Mutational analysis of a minibinder against a DUF2203 family protein

The starting design is a 63-residue, three-helix minibinder that rests its second and third helices against a bacterial DUF2203 family protein. Every structure and outcome here comes from prediction, with no binding measured.

Target sequence: MYRFNKHFTLQQARDLLPLIKKNFLEIQRIHRKLEAVGFDVLKGKYKPGFHPDTLEPYPRLYHRFIHLMRQLLDKGIQIKSLQQGVFDFPAIRDNGDEVFLCWQSDEPDILFWHELEDGFQGRRSVDVF

Starting design: SFDFLFNELEEAAKSGNSDEAMQLFRILIKELKKAAESGEEDEEEEEEKFIQAIQIVLKVFFR

Predicted structure:
Amino acid sequence: MYRFNKHFTLQQARDLLPLIKKNFLEIQRIHRKLEAVGFDVLKGKYKPGFHPDTLEPYPRLYHRFIHLMRQLLDKGIQIKSLQQGVFDFPAIRDNGDEVFLCWQSDEPDILFWHELEDGFQGRRSVDVF
Amino acid sequence: SFDFLFNELEEAAKSGNSDEAMQLFRILIKELKKAAESGEEDEEEEEEKFIQAIQIVLKVFFR
Repeated sequence: MYRFNKHFTLQQARDLLPLIKKNFLEIQRIHRKLEAVGFDVLKGKYKPGFHPDTLEPYPRLYHRFIHLMRQLLDKGIQIKSLQQGVFDFPAIRDNGDEVFLCWQSDEPDILFWHELEDGFQGRRSVDVF
Repeated sequence: SFDFLFNELEEAAKSGNSDEAMQLFRILIKELKKAAESGEEDEEEEEEKFIQAIQIVLKVFFR
């Protein structure tokens, strides 16, 4: 029995990289803007001493920040680190094992996979996928 | 109930059990989508709960 309902082939995951790159850059940009106005994204509210410009519970940028993450999550992409830009894709190896294909934002393509339990440090080349 | 799932998610995120937190998050989001499709939650309620769930796991994403 597999842990995930959605699995990617290598090509399917690679085809999504333009979307992930676009959303990740925008997520980073919005995060910087929210930080600059004193909005704490982890708490979902302004820091003490900062004055909101609106009566809305969240700024419109925070809703967009969340929406950009939701677009990736809805496709079955696992966000492992927004700080390091690490994204995992549930996949099935030729031998039937359930694993993660793994991409880090400095990498030109999806080139690695790892066991579900091993994490980023256990990455192996897709040549042996 | 959603209260139970949110409590379990909060505990997993606090304990640093990232794999468990992400599993609970996916279950919660799946159940929330089902509730919205059945009419038990409207779109605004679904979005508010989704934002709440994301706020709990954001520190996992920023580790």

The binder's third helix lays Phe50, Ile51, Ile54 and Leu58 along the target helix that carries Phe65, Ile66, Met69 and Arg70. Near the binder's C-terminus, Phe61 and Phe62 meet target Leu82. From the binder's second helix, Phe25 touches target Leu73 and Arg26 hydrogen-bonds to target Gln78. Each variant is made from, and compared with, the best design so far, called the template.

1. The first variant has glutamate in place of Phe50, which packs against target Ile66 and Arg70. It ranks level with the template and is set aside. Glu50 forms a salt bridge with Arg70, while binder Glu46 loses its own bridge to that arginine. The new charge pair may simply replace existing interactions.

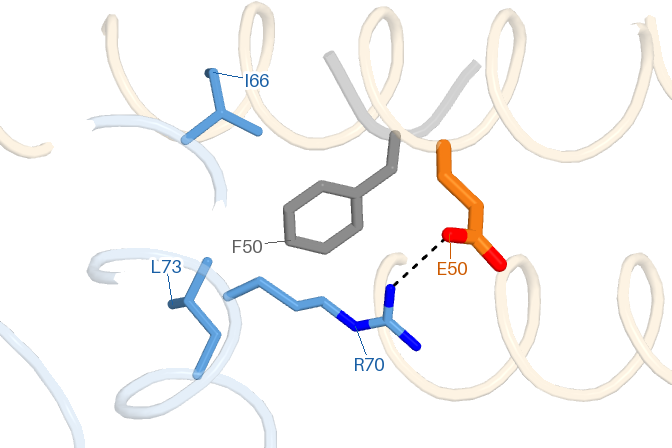
Glutamate (orange) in place of Phe50 (gray), with target Ile66, Arg70 and Leu73 (blue). Throughout, dashed lines are the polar contacts of just the one model drawn; the text counts only contacts that most of the models share.

2. Glutamate in place of Gln23, which grazes target Arg3, is combined with isoleucine in place of Phe62, which lies against target His31, Phe65 and Leu82. The predicted loss is large, and the binder cannot be placed reliably. The added charge, the missing ring or both could be responsible.

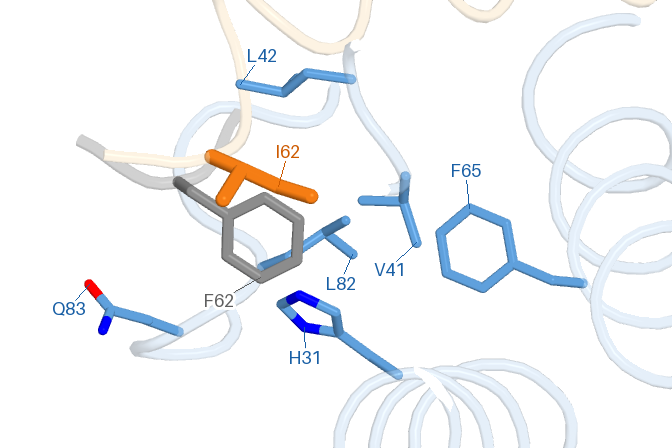
Isoleucine in place of Phe62, with target His31, Phe65 and Leu82.

3. This variant carries tyrosine in place of Ile51, a contact for target Tyr58 and Ile66. The ranking is essentially unchanged, and the template stays. Tyr51 keeps both partners, reaches target Tyr62 and hydrogen-bonds to target His63. The site appears to have room for a ring, although the extra contacts bring no evident benefit.

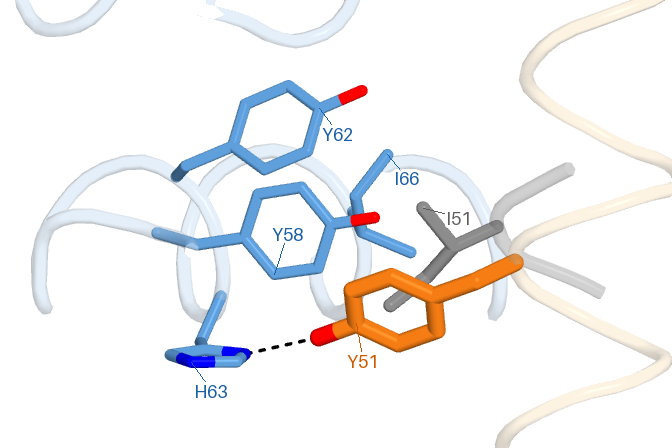
Tyrosine in place of Ile51, with target Tyr58, Tyr62, His63 and Ile66.

4. With glutamine in place of Phe25, the binder's contact with target Leu73 passes from a ring to an amide. The variant underperforms in silico. Gln25 still reaches Leu73, but binder Leu58 and Phe61 both lose target Met69, and Phe61 also loses target Leu82. The nonpolar ring may help support this neighboring packing.

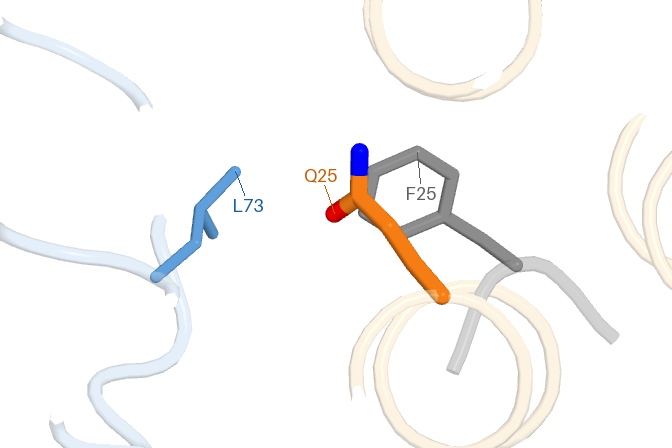
Glutamine in place of Phe25, with target Leu73.

5. Methionine in place of Phe61 accompanies isoleucine in place of Phe62. The former ring packs on target Met69, Ile79 and Leu82, and the latter on target His31, Phe65 and Leu82. The pair ranks lower. Met61 preserves the position's backbone hydrogen bond to Leu82 but loses Met69, and Ile62 retains only His31. Thinner packing is a plausible cause, though the two effects cannot be separated.

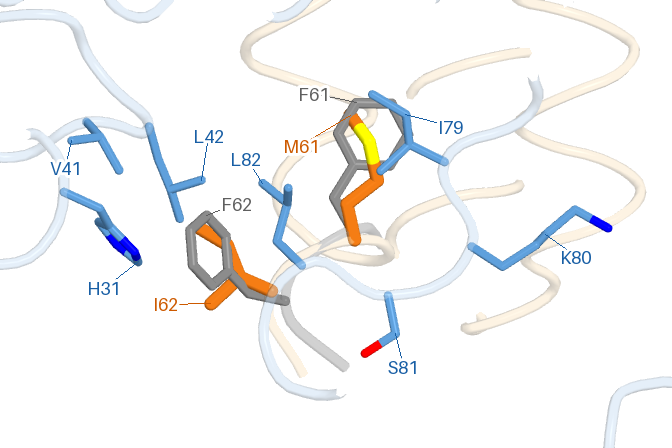
Methionine in place of Phe61 and isoleucine in place of Phe62, with target His31, Ile79 and Leu82.

6. The mutation here is glutamine in place of Lys59, which only brushes target Leu42. No gain or loss is predicted, so lysine stays. Gln59 is equally peripheral, suggesting that the charge matters little.

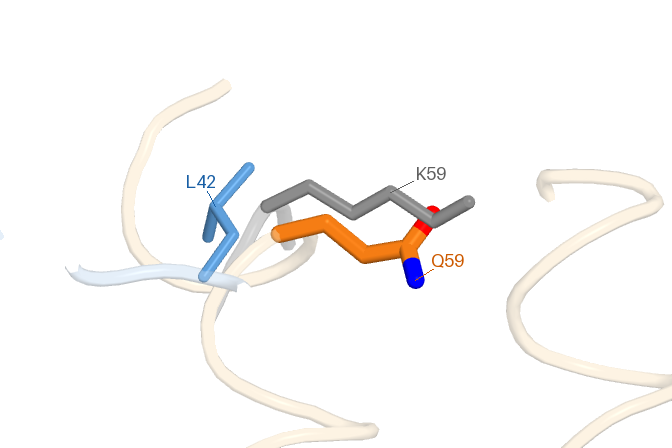
Glutamine in place of Lys59, with target Leu42.

7. Tyrosine in place of Phe61 adds a hydroxyl to the ring that sits among target Met69, Ile79 and Leu82. This variant ranks far lower and yields no dependable model of the complex. The nonpolar site probably lacks either the space or a hydrogen-bonding partner for the hydroxyl.

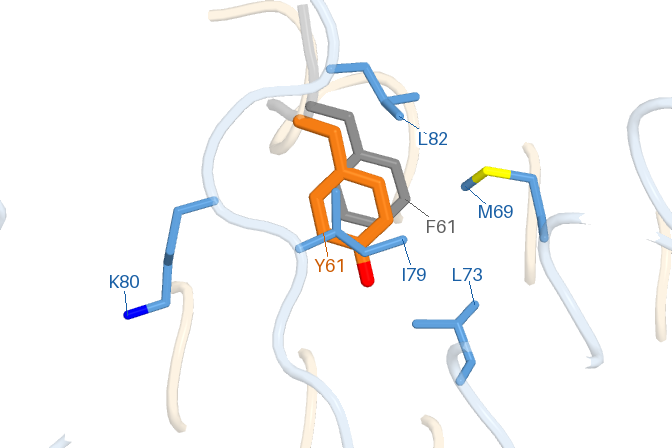
Tyrosine in place of Phe61, with target Met69, Ile79 and Leu82.

8. Leucine in place of Phe50, on target Ile66 and Arg70, is paired with methionine in place of Phe62, on target His31, Phe65 and Leu82. The variant outperforms the template in silico and replaces it. Leu50 keeps the same partners, whereas Met62 packs on target Val41 and Leu82. Binder Asp19 gains salt bridges to target Arg3 and Lys80, but these also appear in variant 1 without a gain. The aliphatic chains may fit the surface better than the rings, though neither mutation can be credited alone.

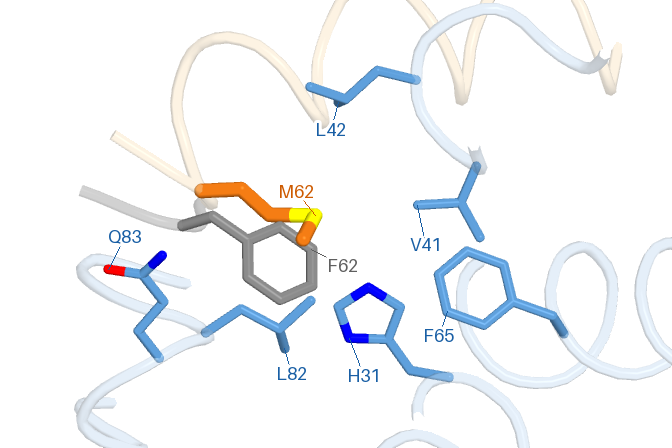
Methionine in place of Phe62, with target His31, Val41, Phe65 and Leu82.

9. Valine in place of Ile51 shortens the side chain that touches target Tyr58 and Ile66. A predicted loss follows. Val51 holds Ile66 but no longer reaches Tyr58. Since the larger tyrosine is tolerated, this position seems to need enough length to span both.

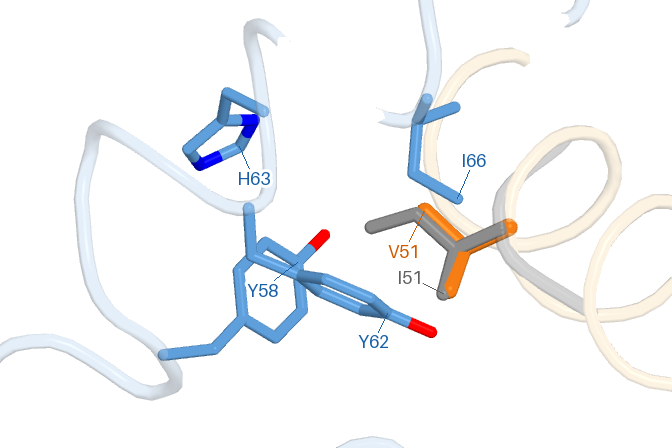
Valine in place of Ile51, with target Tyr58 and Ile66.

10. Aspartate in place of Ile54 alters a residue that now packs on target Ile66 and Met69. The variant underperforms severely in silico, and its binding mode is unresolved. Burying a carboxylate against these nonpolar residues would strip it of water with little compensation, which likely explains the result.

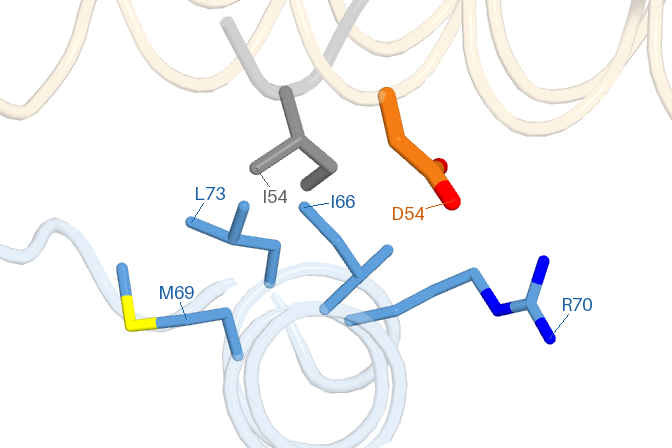
Aspartate in place of Ile54, with target Ile66, Met69, Arg70 and Leu73.

11. Methionine in place of Ile54 changes the same contact with target Ile66 and Met69. It ranks higher and is carried forward. Met54 keeps both partners and extends to target Arg70 and Leu73, while binder Arg26 also settles against Leu73. A longer, flexible, nonpolar chain apparently covers this face of the target helix more fully.

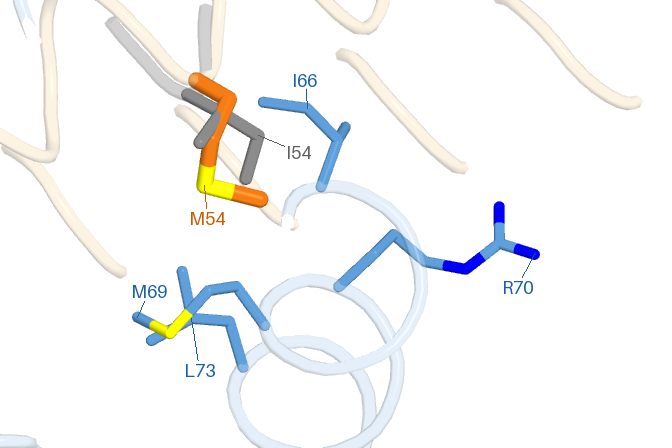
Methionine in place of Ile54, with target Ile66, Met69, Arg70 and Leu73.

12. In the binder's first helix, aspartate in place of Asn7 changes a residue with no consistent target contact. The ranking holds steady, and the mutation is not kept. Asp7 also stays clear of the target, which probably accounts for the indifference.

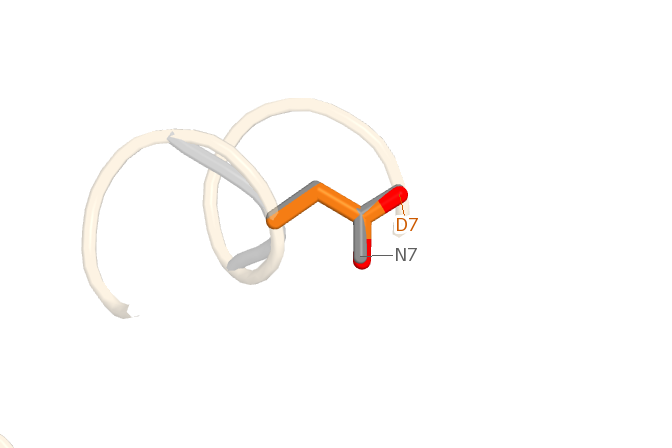
Aspartate in place of Asn7, with no target residue close enough to show.

13. The binder's C-terminus receives glutamine in place of Arg63, which has no regular partner on the target. Variant and template rank about equally, so arginine remains. Gln63 touches target Leu42, but a contact from a presumably mobile chain end seems to add little.

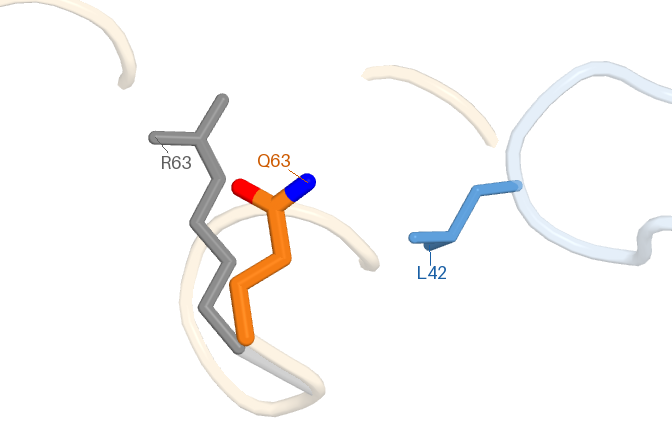
Glutamine in place of Arg63, with target Leu42.

14. This variant has leucine in place of Phe61, which by now packs on target Met69, Leu73, Ile79 and Leu82. The result is a predicted gain, and it becomes the template. Leu61 packs only on Ile79 and keeps the backbone hydrogen bond to Leu82. Elsewhere, binder Arg26 gains hydrogen bonds to target Gln78 and the backbone of target Ile77, and binder Glu48 meets target Tyr58. The local contacts alone do not explain the gain; a compact nonpolar side chain may let the whole binder seat better.

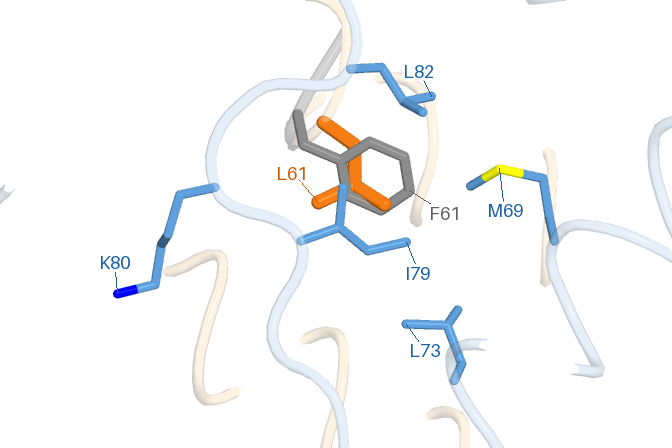
Leucine in place of Phe61, with target Met69, Leu73, Ile79 and Leu82.

15. Arginine in place of Lys59 preserves the charge of a residue that skims target Leu42. The ranking scarcely moves, and the template stands. Arg59 makes the same marginal contact, consistent with a largely exposed position.

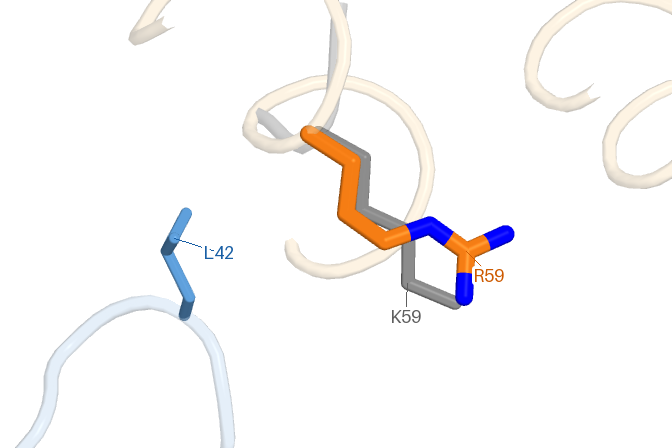
Arginine in place of Lys59, with target Leu42.

16. Histidine in place of Phe25 presents a smaller, more polar ring to target Leu73. The variant ranks much lower. His25 still touches Leu73, but neighboring binder Arg26 loses its packing there and its hydrogen bonds to the target backbone at Leu73 and Ile77. As with glutamine, polarity at this position seems to unsettle the surrounding contacts.

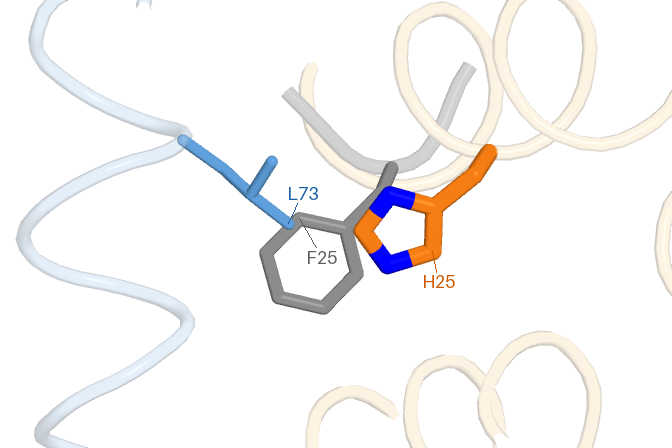
Histidine in place of Phe25, with target Leu73.

17. The mutation is aspartate in place of Gln23, which now packs on target Phe4. Performance in silico is comparable, and glutamine is retained. Asp23 only grazes target Phe4 and Gln78, and binder Arg26 loses its packing on target Leu73. This edge of the interface appears to tolerate an acid, at least in this template.

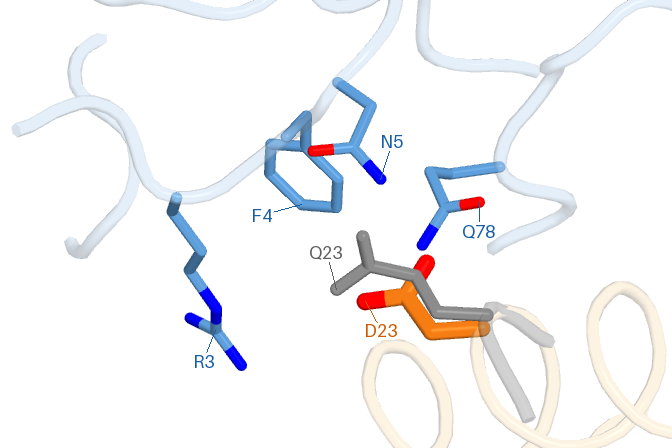
Aspartate in place of Gln23, with target Arg3, Phe4 and Gln78.

The best design overall is variant 14, which carries Leu50, Met54, Leu61 and Met62. It ranks far above the starting design, and its interface is predicted with confidence.

Final design: SFDFLFNELEEAAKSGNSDEAMQLFRILIKELKKAAESGEEDEEEEEEKLIQAMQIVLKVLMR

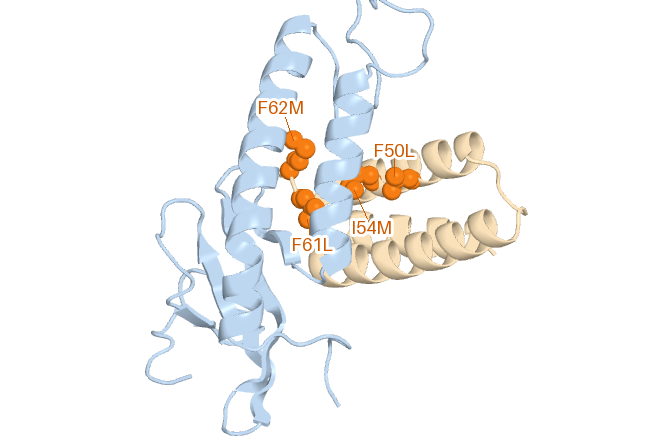
The final complex, with the target pale blue, the binder pale orange and the side chains that differ from the start shown as orange spheres.

The predictions favor nonpolar side chains of the right shape along the target helix running through Ile66, Met69 and Leu73. In the binder, this means methionine at position 54, phenylalanine at 25, and a residue at 51 long enough to reach target Tyr58, with Leu58 resting on target Phe65. Leucine is favored at binder position 61, where it packs on target Ile79 and its backbone bonds to target Leu82. Leu50 and Met62 are supported only as a pair.

Polar binder residues line the edges of the modelled interface: Asp19 pairs with target Lys80, Arg26 bonds to target Gln78 and nearby backbone, Glu47 to target His63 and His67, Glu48 to target Tyr58, and Gln55 to target Tyr62. Binder positions 7, 59 and 63 tolerate the polar exchanges tried, and position 23 accepts aspartate. The predictions argue against aspartate at 54, tyrosine at 61, glutamine or histidine at 25 and valine at 51. Isoleucine at 62 is also suspect, although it appears only alongside other mutations.